# Reading an antibody interface with a Rhizophagus SAM domain protein

The antibody Fv studied here covers a largely helical surface of a SAM domain-containing protein from Rhizophagus, where acidic and basic side chains lie beside a hydrophobic patch. All structures and binding effects described here come from computation, not experiment.

Target sequence: MSSQASSPASPASPASITEEISTRTMSDVVKDFNTEELIEYLGRKDLKLDENDIKILRKEKISGLAFLKLTKENFRSFGLTLGPATVLAEFIEGLSQKL

Starting antibody: VH: EVQLQESGPSLVKPSQTLSLTCSVTGDSIQLYEWSWIRKFPGNKLEYMGYIFPDGDTGYHPSLKSRISITRDTSKNQYYLQLNSVTTEDTATYYCARSIAEYWGQGTSVTVSS VL: DIVLTQSPATLSVTPGDSVSLSCRASQSVSKLLHWYQQKSHESPRLLIKYASQSVSGIPSRFSGSGSGTDFTLSINSVETEDFGMYFCQQVTNTSATFGGGTKLEIK

This is the structural model for those sequences.
């Protein structure tokens, strides 16, 4: 009986499960984050974001799904300066690397 | 259904390396973040570090020079290696999924001559 | 280094009382703070995440509030199974510091 969250109920074939894992990217993990989970994650990645950068992300209610679609221009329009905006945009591009 | 179980020595001599294994059942370790946390005598907890699904790791700054967290996805296990231990490393060591959403039952390690 | 100061160190109550446990951070941790319970001879369990978010399987009598430096865990109508240690944890950095704990004990 699962007290474990998120376990798929249906029995998938071993090949199907293996294929799912082999194509998974870090963006697939991040897209399910809510705003606070995203902020914690970014803090762990040592992107040198300061408190004001974090306040902007929280104010704009950026979730993981939204975050993955943002551009440097979007970050600048929210009020981030060129440095943090560039770092975040490049970080997002790197999340498509396969696990 | 997810279960974590720590294993390893209960006694380690000073200056040696502490090596612990966390064996995971009920899920694939490549899909989640995994961590090590320890509890010192006196009820003090310390977060030691983590390993992400992409293999990226992060460590408590005071441990960074002597800690390593690794994994073997084919065995569904992840590992703690703590070099150059002293008596100050005596603690109960826990493995955990995510930031402590699921915990193992803990393993007591004493560092003593 | 971020220091989390929990108060009181020990809180003695009768079942049925409502209580509040304090956690104060030496600098802002925004909402990046978790609360845990640890009973004797058990592993810790997560009660509240991100200051105020509920955790599946945790009784609704547990709630959290606060942001920045001042955080509160509230237990409405303490039950006998609630006695034990309570810890807060900040998660803004790789130190992921825990507080020193509050012991909740029967009066």
């Amino acid at each position: 009986m699962s007290s474990q969250a998120s376990s798929p109920a249906s029995p998938a074939s071993p090949a199907s499960i293996t294929e799912e894992i082999s194509t998974r990217t870090m963006s697939d993990v991040v897209k399910d984050f809510n705003t606070e989970e995203l902020i914690e994650y970014l803090g762990r990645k040592d992107l040198k974001l300061d408190e004001n950068d974090i306040k902007i992300l929280r104010k704009e209610k950026i979730s993981g799904l939204a975050f993955l679609k943002l551009t440097k221009e979007n970050f600048r329009s929210f009020g981030l300066t060129l440095g943090p905006a560039t770092v975040l945009a490049e970080f997002i591009e790197g999340l498509s690397q396969k696990l | 259904e997810v279960q974590l179980q720590e294993s390893g020595p209960s006694l380690v001599k000073p200056s040696q390396t502490l090596s612990l294994t966390c064996s995971v059942t009920g899920d694939s370790i490549q899909l989640y973040e995994w961590s090590w946390i320890r509890k010192f005598p006196g009820n003090k907890l310390e977060y030691m570090g983590y390993i992400f699904p992409d293999g990226d790791t992060g460590y408590h700054p005071s441990l960074k020079s002597r800690i390593s967290i690794t994994r073997d996805t084919s065995k569904n296990q992840y590992y703690l290696q703590l070099n150059s231990v002293t008596t100050e490393d005596t603690a109960t060591y826990y493995c955990a999924r995510s930031i402590a959403e699921y915990w193992g039952q803990g393993t007591s390690v004493t560092v003593s001559s | 280094d971020i220091v989390l100061t929990q108060s009181p160190a020990t809180l003695s109550v009768t079942p049925g009382d409502s209580v509040s446990l304090s956690c104060r951070a030496s600098q802002s941790v925004s909402k990046l703070l978790h609360w845990y319970q640890q009973k004797s001879h058990e592993s810790p369990r997560l009660l509240i995440k991100y200051a105020s978010q509920s955790v599946s399987g945790i009784p609704s009598r547990f709630s959290g509030s606060g942001s920045g430096t001042d955080f509160t865990l509230s237990i409405n109508s303490v039950e006998t199974e609630d006695f034990g240690m309570y810890f807060c944890q900040q998660v803004t950095n790789t130190s992921a510091t825990f507080g020193g704990g509050t012991k909740l004990e029967i009066k």

Numbering is sequential along each chain. Antibody residues carry VH or VL; all others belong to the target. Each candidate is built from, and compared with, the best design so far, called the parent.

## 1. VL p.Lys49Asp and p.Tyr50Phe

Framework residue VL Lys49 grazes Glu37, while VL Tyr50 in CDR-L2 lies against Glu36, Glu37 and Glu40, hydrogen bonding to the last. The candidate scores far below the parent, and no reliable binding pose emerges. Adding negative charge and removing a hydroxyl probably suits this acidic patch poorly.

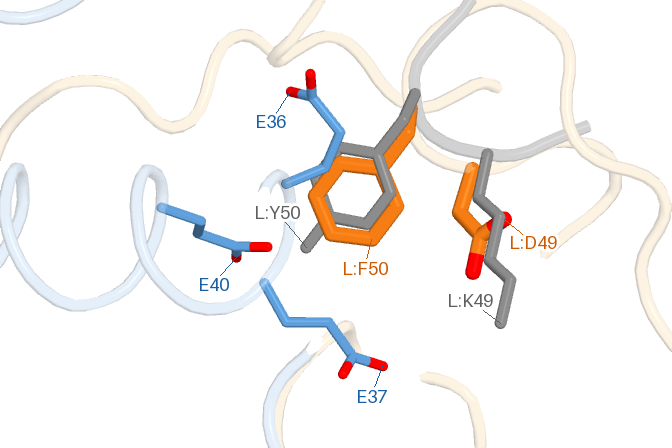
VL p.Lys49Asp and p.Tyr50Phe near Glu36, Glu37 and Glu40, with old side chains gray, new ones orange and target residues blue. Each close-up shows one of several predicted models, with close polar atoms joined by dashes; the text counts only contacts that most of the models share.

## 2. VH p.Phe52Leu; VL p.Ser30Asp, p.Lys31Arg and p.Ala96Pro

VH Phe52 in CDR-H2 contacts Tyr41, Arg44 and Lys45. In CDR-L1, VL Ser30 hydrogen bonds to Arg58 and VL Lys31 meets Glu36; VL Ala96 has no stable partner. The combination is computed to be strongly favorable and becomes the parent.

VL Asp30 forms a salt bridge with Arg58, which VL Arg31 also contacts despite their like charges. VH Leu52 retains only Arg44, VL Pro96 brushes it, and VL Asn93 and VL Thr94 now engage it too. Charge pairing and a closer fit around Arg44 may both contribute.

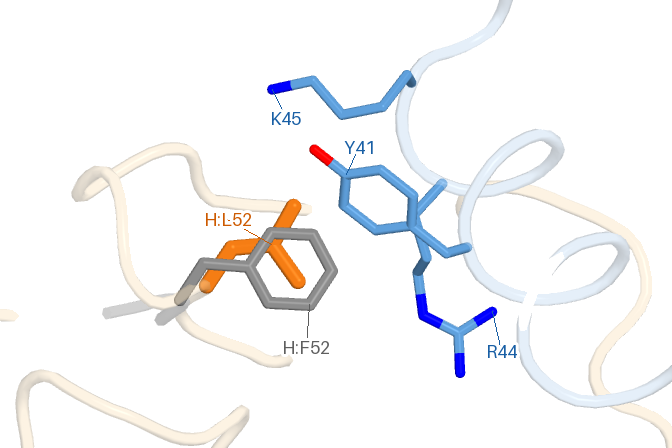
VH p.Phe52Leu beside Tyr41, Arg44 and Lys45.

## 3. VH p.Gln30Ile and p.Leu52Tyr

VH Gln30 in CDR-H1 hydrogen bonds to the Leu99 backbone, and VH Leu52 rests on Arg44. This pair ranks worse. VH Ile30 contacts Ile21 and Leu99, and VH Tyr52 spans Tyr41, Arg44 and Lys45. The extra packing apparently cannot repay the lost hydrogen bonds, to Leu99 and from VL Asn93 to Arg44.

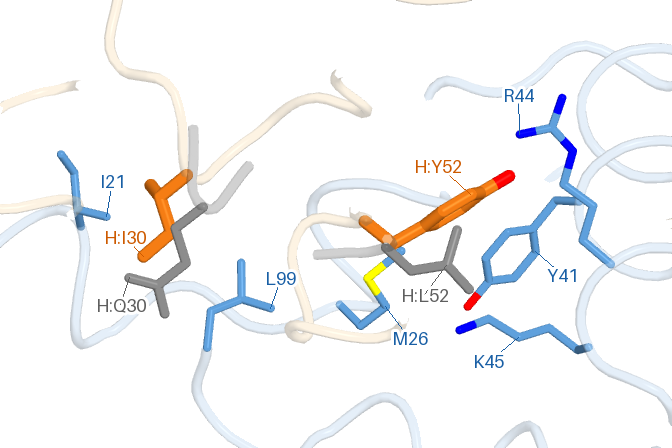
VH p.Gln30Ile and p.Leu52Tyr with Ile21, Tyr41, Arg44, Lys45 and Leu99.

## 4. VH p.Pro53Ala and p.Ile99Thr

VH Pro53 sits against Met26, while VH Ile99 in CDR-H3 skims Glu37 and Glu40. Predicted affinity is lower. VH Ala53 reaches Met26 and Val29, VH Thr99 grazes Glu40, and the antibody shifts position. Losing proline's rigidity may loosen CDR-H2.

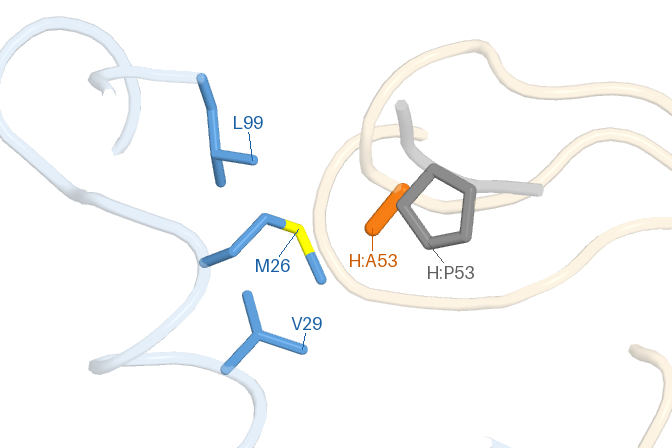
VH p.Pro53Ala near Met26, Val29 and Leu99.

## 5. VL p.Leu32Asn and p.Pro96Phe

VL Leu32 covers Ile39 and Glu40, and VL Pro96 in CDR-L3 lightly touches Arg44. These edits are predicted to be very harmful. Without a dependable pose, lost hydrophobic packing and crowding by the new ring remain guesses.

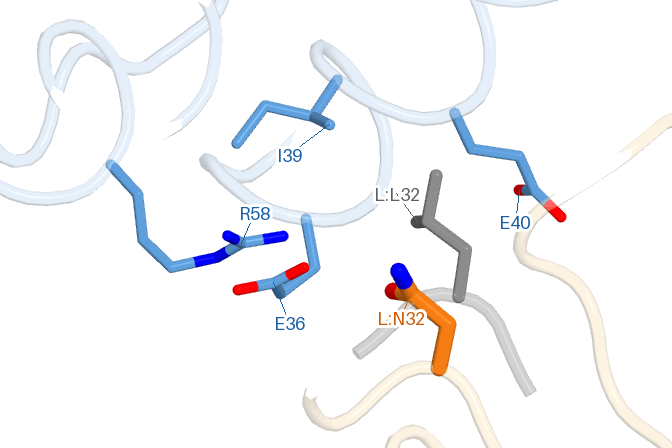
VL p.Leu32Asn with Glu36, Ile39, Glu40 and Arg58.

## 6. VH p.Ser98Phe; VL p.Thr92Leu

VH Ser98 in CDR-H3 makes no lasting contact, and VL Thr92 just reaches Gly43. The candidate scores above the parent and replaces it. VH Phe98 settles against Glu40, VL Leu92 brushes Gly43 and Ile54, and VL Asp30 gains a salt bridge with Lys55. The larger nonpolar side chains plausibly fill unused space; even glutamate offers a hydrocarbon stalk for packing.

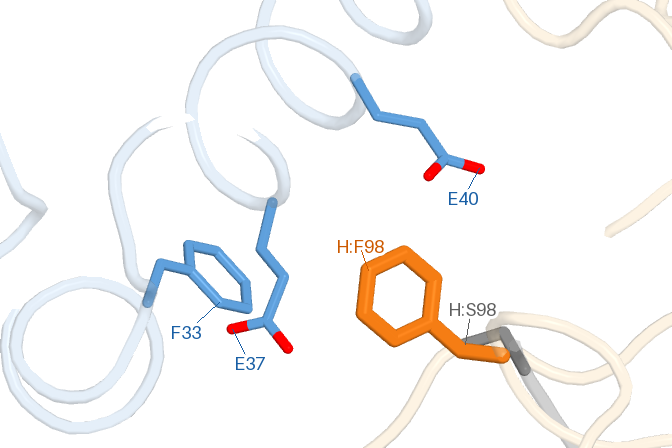
VH p.Ser98Phe beside Phe33, Glu37 and Glu40.

## 7. VH p.Glu33Phe; VL p.Arg31Ser

VH Glu33 forms a salt bridge with Arg44, close to Glu40, while VL Arg31 leans on Arg58. The result is computed to be unfavorable. VH Phe33 contacts Tyr41, VL Ser31 scarcely reaches Arg58, and bonds to Leu99 and Lys55 disappear. Relieving like-charge repulsion seems insufficient to offset the lost salt bridges.

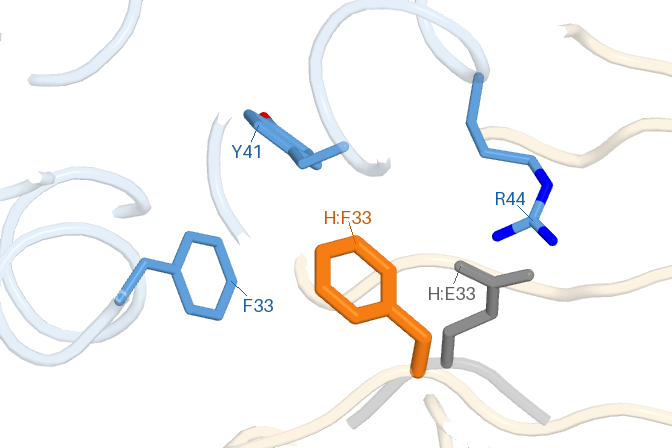
VH p.Glu33Phe near the target's Phe33, Tyr41 and Arg44.

## 8. VH p.Ser28Lys and p.Tyr50Trp; VL p.Leu32Gly and p.Leu92Val

VH Tyr50 hydrogen bonds to the Arg44 backbone, and VL Leu32 covers Ile39. VH Ser28 grazes Ile21, as VL Leu92 does Gly43 and Ile54. Predicted affinity is much lower.

VH Trp50 touches Arg44 without the hydrogen bond, VL Gly32 loses contact, and VH Lys28 and VL Val92 remain peripheral. Bonds to Leu99 and Lys55 also vanish. Uncovering Ile39 is one likely cost.

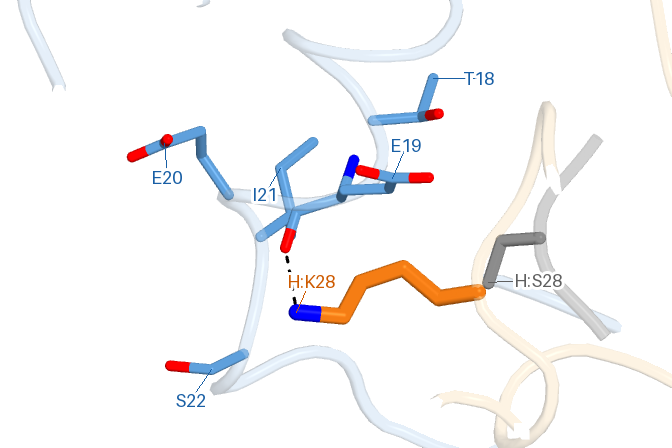
VH p.Ser28Lys beside the stretch from Thr18 to Ser22.

## 9. VH p.Phe98Trp; VL p.Asp30Thr

VH Phe98 rests on Glu40; VL Asp30 pairs with Lys55 and Arg58 but lies near acidic Glu51. The candidate ranks about level, so the parent stays. VH Trp98 adds a hydrogen bond to Glu40, while VL Thr30 hydrogen bonds to Arg58 and contacts Glu51 and Ile54. These gains may balance the lost salt bridges.

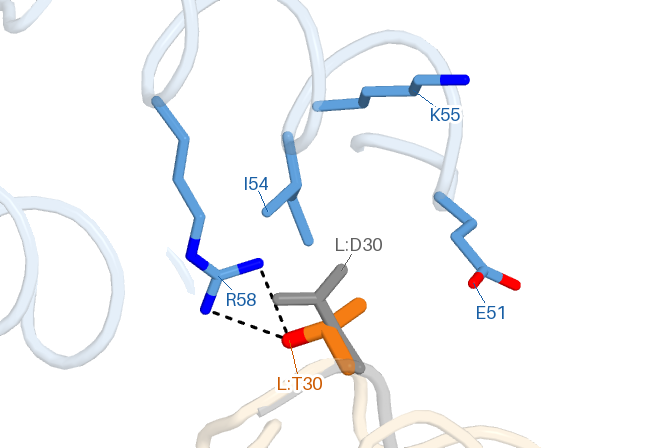
VL p.Asp30Thr among Glu51, Ile54, Lys55 and Arg58.

## 10. VH p.Asp56Glu and p.Phe98Lys; VL p.Leu32His and p.Val91His

VH Asp56 pairs with Lys45, and VL Leu32 covers Ile39. VH Phe98 and VL Val91 contact Glu40, the latter also making a backbone hydrogen bond with Arg44. This set ranks far worse.

VH Glu56 keeps its salt bridge, but VH Lys98 only grazes Glu37. VL His32 hydrogen bonds to Glu36, and VL His91 to Glu40 and Arg44, while bonds elsewhere break. Burying polar groups probably costs more than their new bonds return.

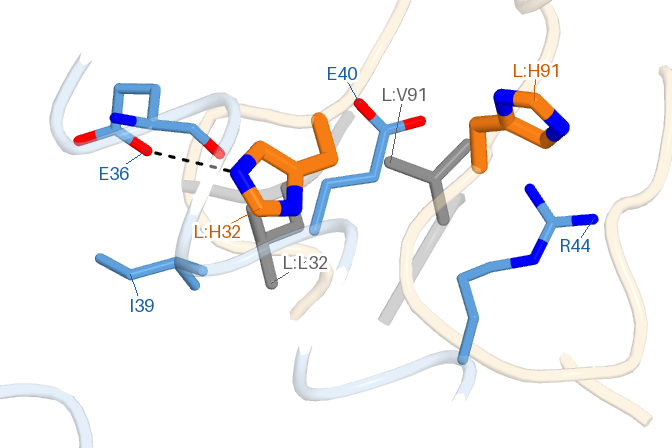
VL p.Leu32His and p.Val91His with Glu36, Ile39, Glu40 and Arg44.

## 11. VH p.Trp34Arg and p.Ile99Gly

VH Trp34 in CDR-H1 has no persistent target contact, and VH Ile99 skims Glu37 and Glu40. The edits are predicted to be helpful, and both carry forward. Neither new residue engages the target steadily, and VL Tyr50 loses its packing against Glu40, so the contacts do not explain the gain.

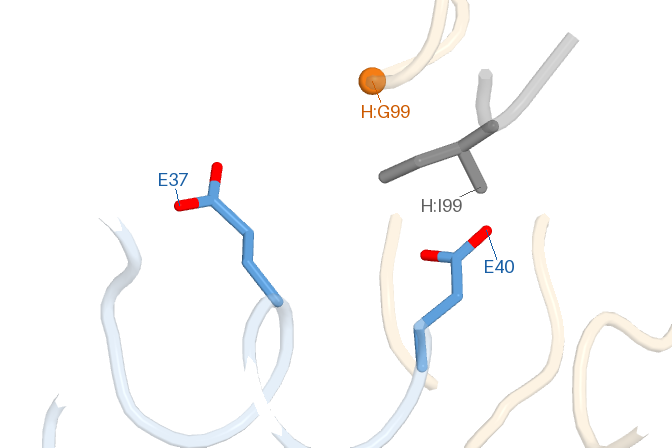
VH p.Ile99Gly near Glu37 and Glu40.

## 12. VL p.Asp30Asn, p.Arg31Lys, p.Tyr50Arg and p.Thr94Met

VL Asp30 and VL Arg31 engage Arg58. VL Tyr50 covers Glu36 and Glu37 and hydrogen bonds to Glu40, while VL Thr94 contacts Arg44 and Asp46. The candidate scores far below the parent.

VL Asn30 hydrogen bonds to Arg58, VL Lys31 hardly reaches it, and VL Met94 keeps the same partners. VL Arg50 forms a salt bridge with Glu40 but leaves Glu37, suggesting that complementary charge may not replace tyrosine's shape.

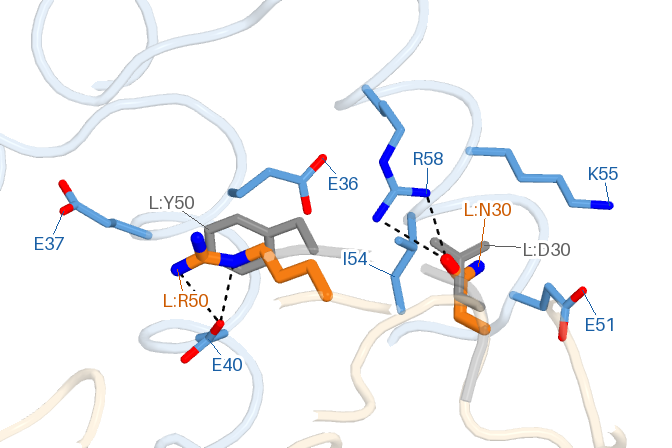
VL p.Asp30Asn and p.Tyr50Arg with Glu36, Glu37, Glu40 and Arg58.

## 13. VH p.Leu31Ala and p.Tyr50Thr

VH Leu31 lies against Arg24, and VH Tyr50 against Arg44. Shrinking both is computed to be unfavorable. VH Ala31 merely brushes Val29, and VH Thr50 only grazes Arg44. Both are probably too short to pack along the arginines.

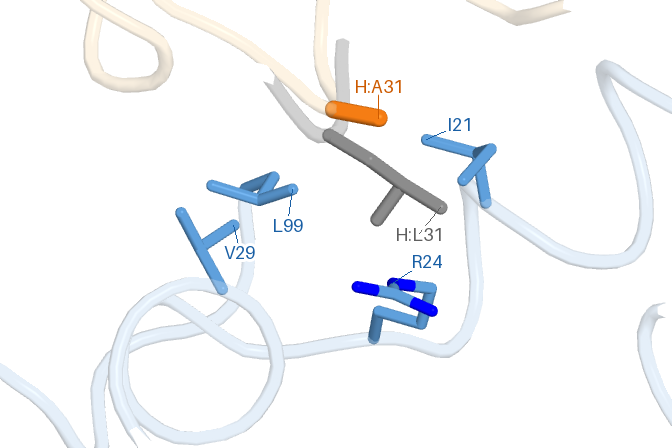
VH p.Leu31Ala near Ile21, Arg24, Val29 and Leu99.

## 14. VH p.Tyr50Lys; VL p.Asn93Phe

VH Tyr50 and VL Asn93 both engage Arg44, through packing and a backbone hydrogen bond respectively. Predicted affinity is far lower. VH Lys50 places positive charge beside Arg44, VL Phe93 skims Gly43 and Arg44, and VH Leu52 loses its packing. Repulsion likely compounds the poorer fit.

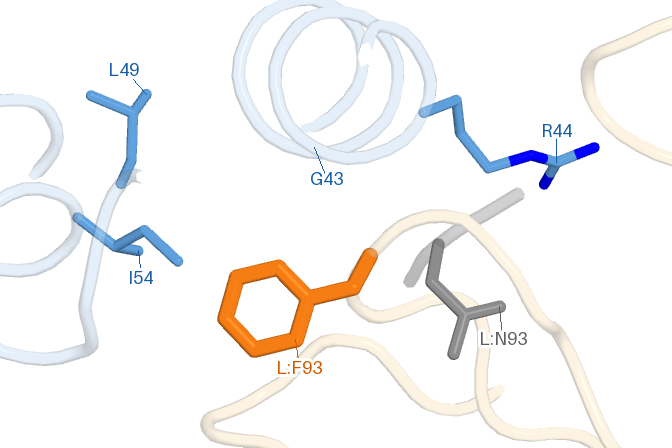
VL p.Asn93Phe beside Gly43, Arg44, Leu49 and Ile54.

## 15. VH p.Asp27Lys; VL p.Asp30Asn

VH Asp27 has no stable partner, while VL Asp30 pairs with Arg58 near Glu36 and Glu51. The edits are predicted to be harmless but bring no clear gain, so the parent stays. VH Lys27 grazes Ile17; VL Asn30 contacts Ile54 and hydrogen bonds to Arg58. Reduced repulsion may offset the lost salt bridge.

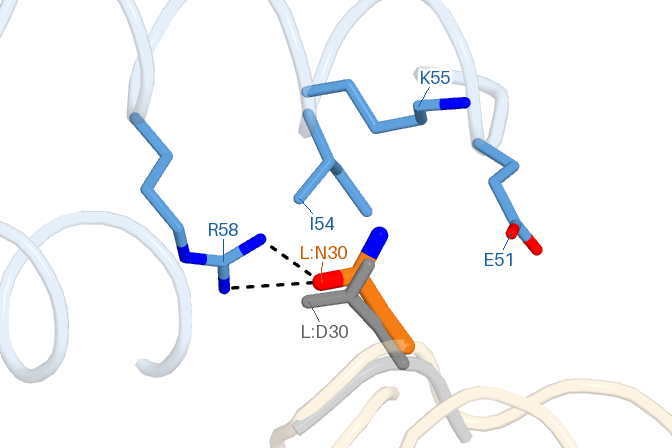
VL p.Asp30Asn among Glu51, Ile54, Lys55 and Arg58.

## What this target wants

Candidate 11 is the best design, with predicted affinity far higher than at the start. It carries the edits of candidates 2, 6 and 11.

Final antibody: VH: EVQLQESGPSLVKPSQTLSLTCSVTGDSIQLYERSWIRKFPGNKLEYMGYILPDGDTGYHPSLKSRISITRDTSKNQYYLQLNSVTTEDTATYYCARFGAEYWGQGTSVTVSS VL: DIVLTQSPATLSVTPGDSVSLSCRASQSVDRLLHWYQQKSHESPRLLIKYASQSVSGIPSRFSGSGSGTDFTLSINSVETEDFGMYFCQQVLNTSPTFGGGTKLEIK

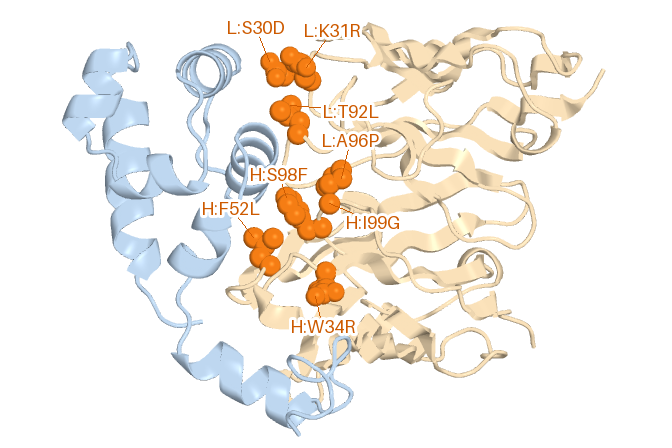
The final complex, with the target pale blue, the antibody pale orange and side chains that differ from the start as orange spheres.

The predictions favor surrounding Arg44 with an acid at VH position 33, packing from VH Tyr50 and VH Leu52, and backbone hydrogen bonds involving CDR-L3. Nearby, VH Asp54 and VH Asp56 pair with Lys45, VH Pro53 covers Met26 and Val29, and VH Leu31 meets Arg24.

Along the acidic helix, they favor aromatic or nonpolar side chains: VL Tyr50, VH Phe98, VL Leu32 and VL Val91. Facing Arg58, VL position 30 appears to accept either an acid or a small polar residue.

Because edits always come in groups, these preferences are inferences. The modelled outcomes argue against placing positive charge beside Arg44, shortening the side chains that cover Arg24 and Ile39, or trading close packing for extra polar bonds.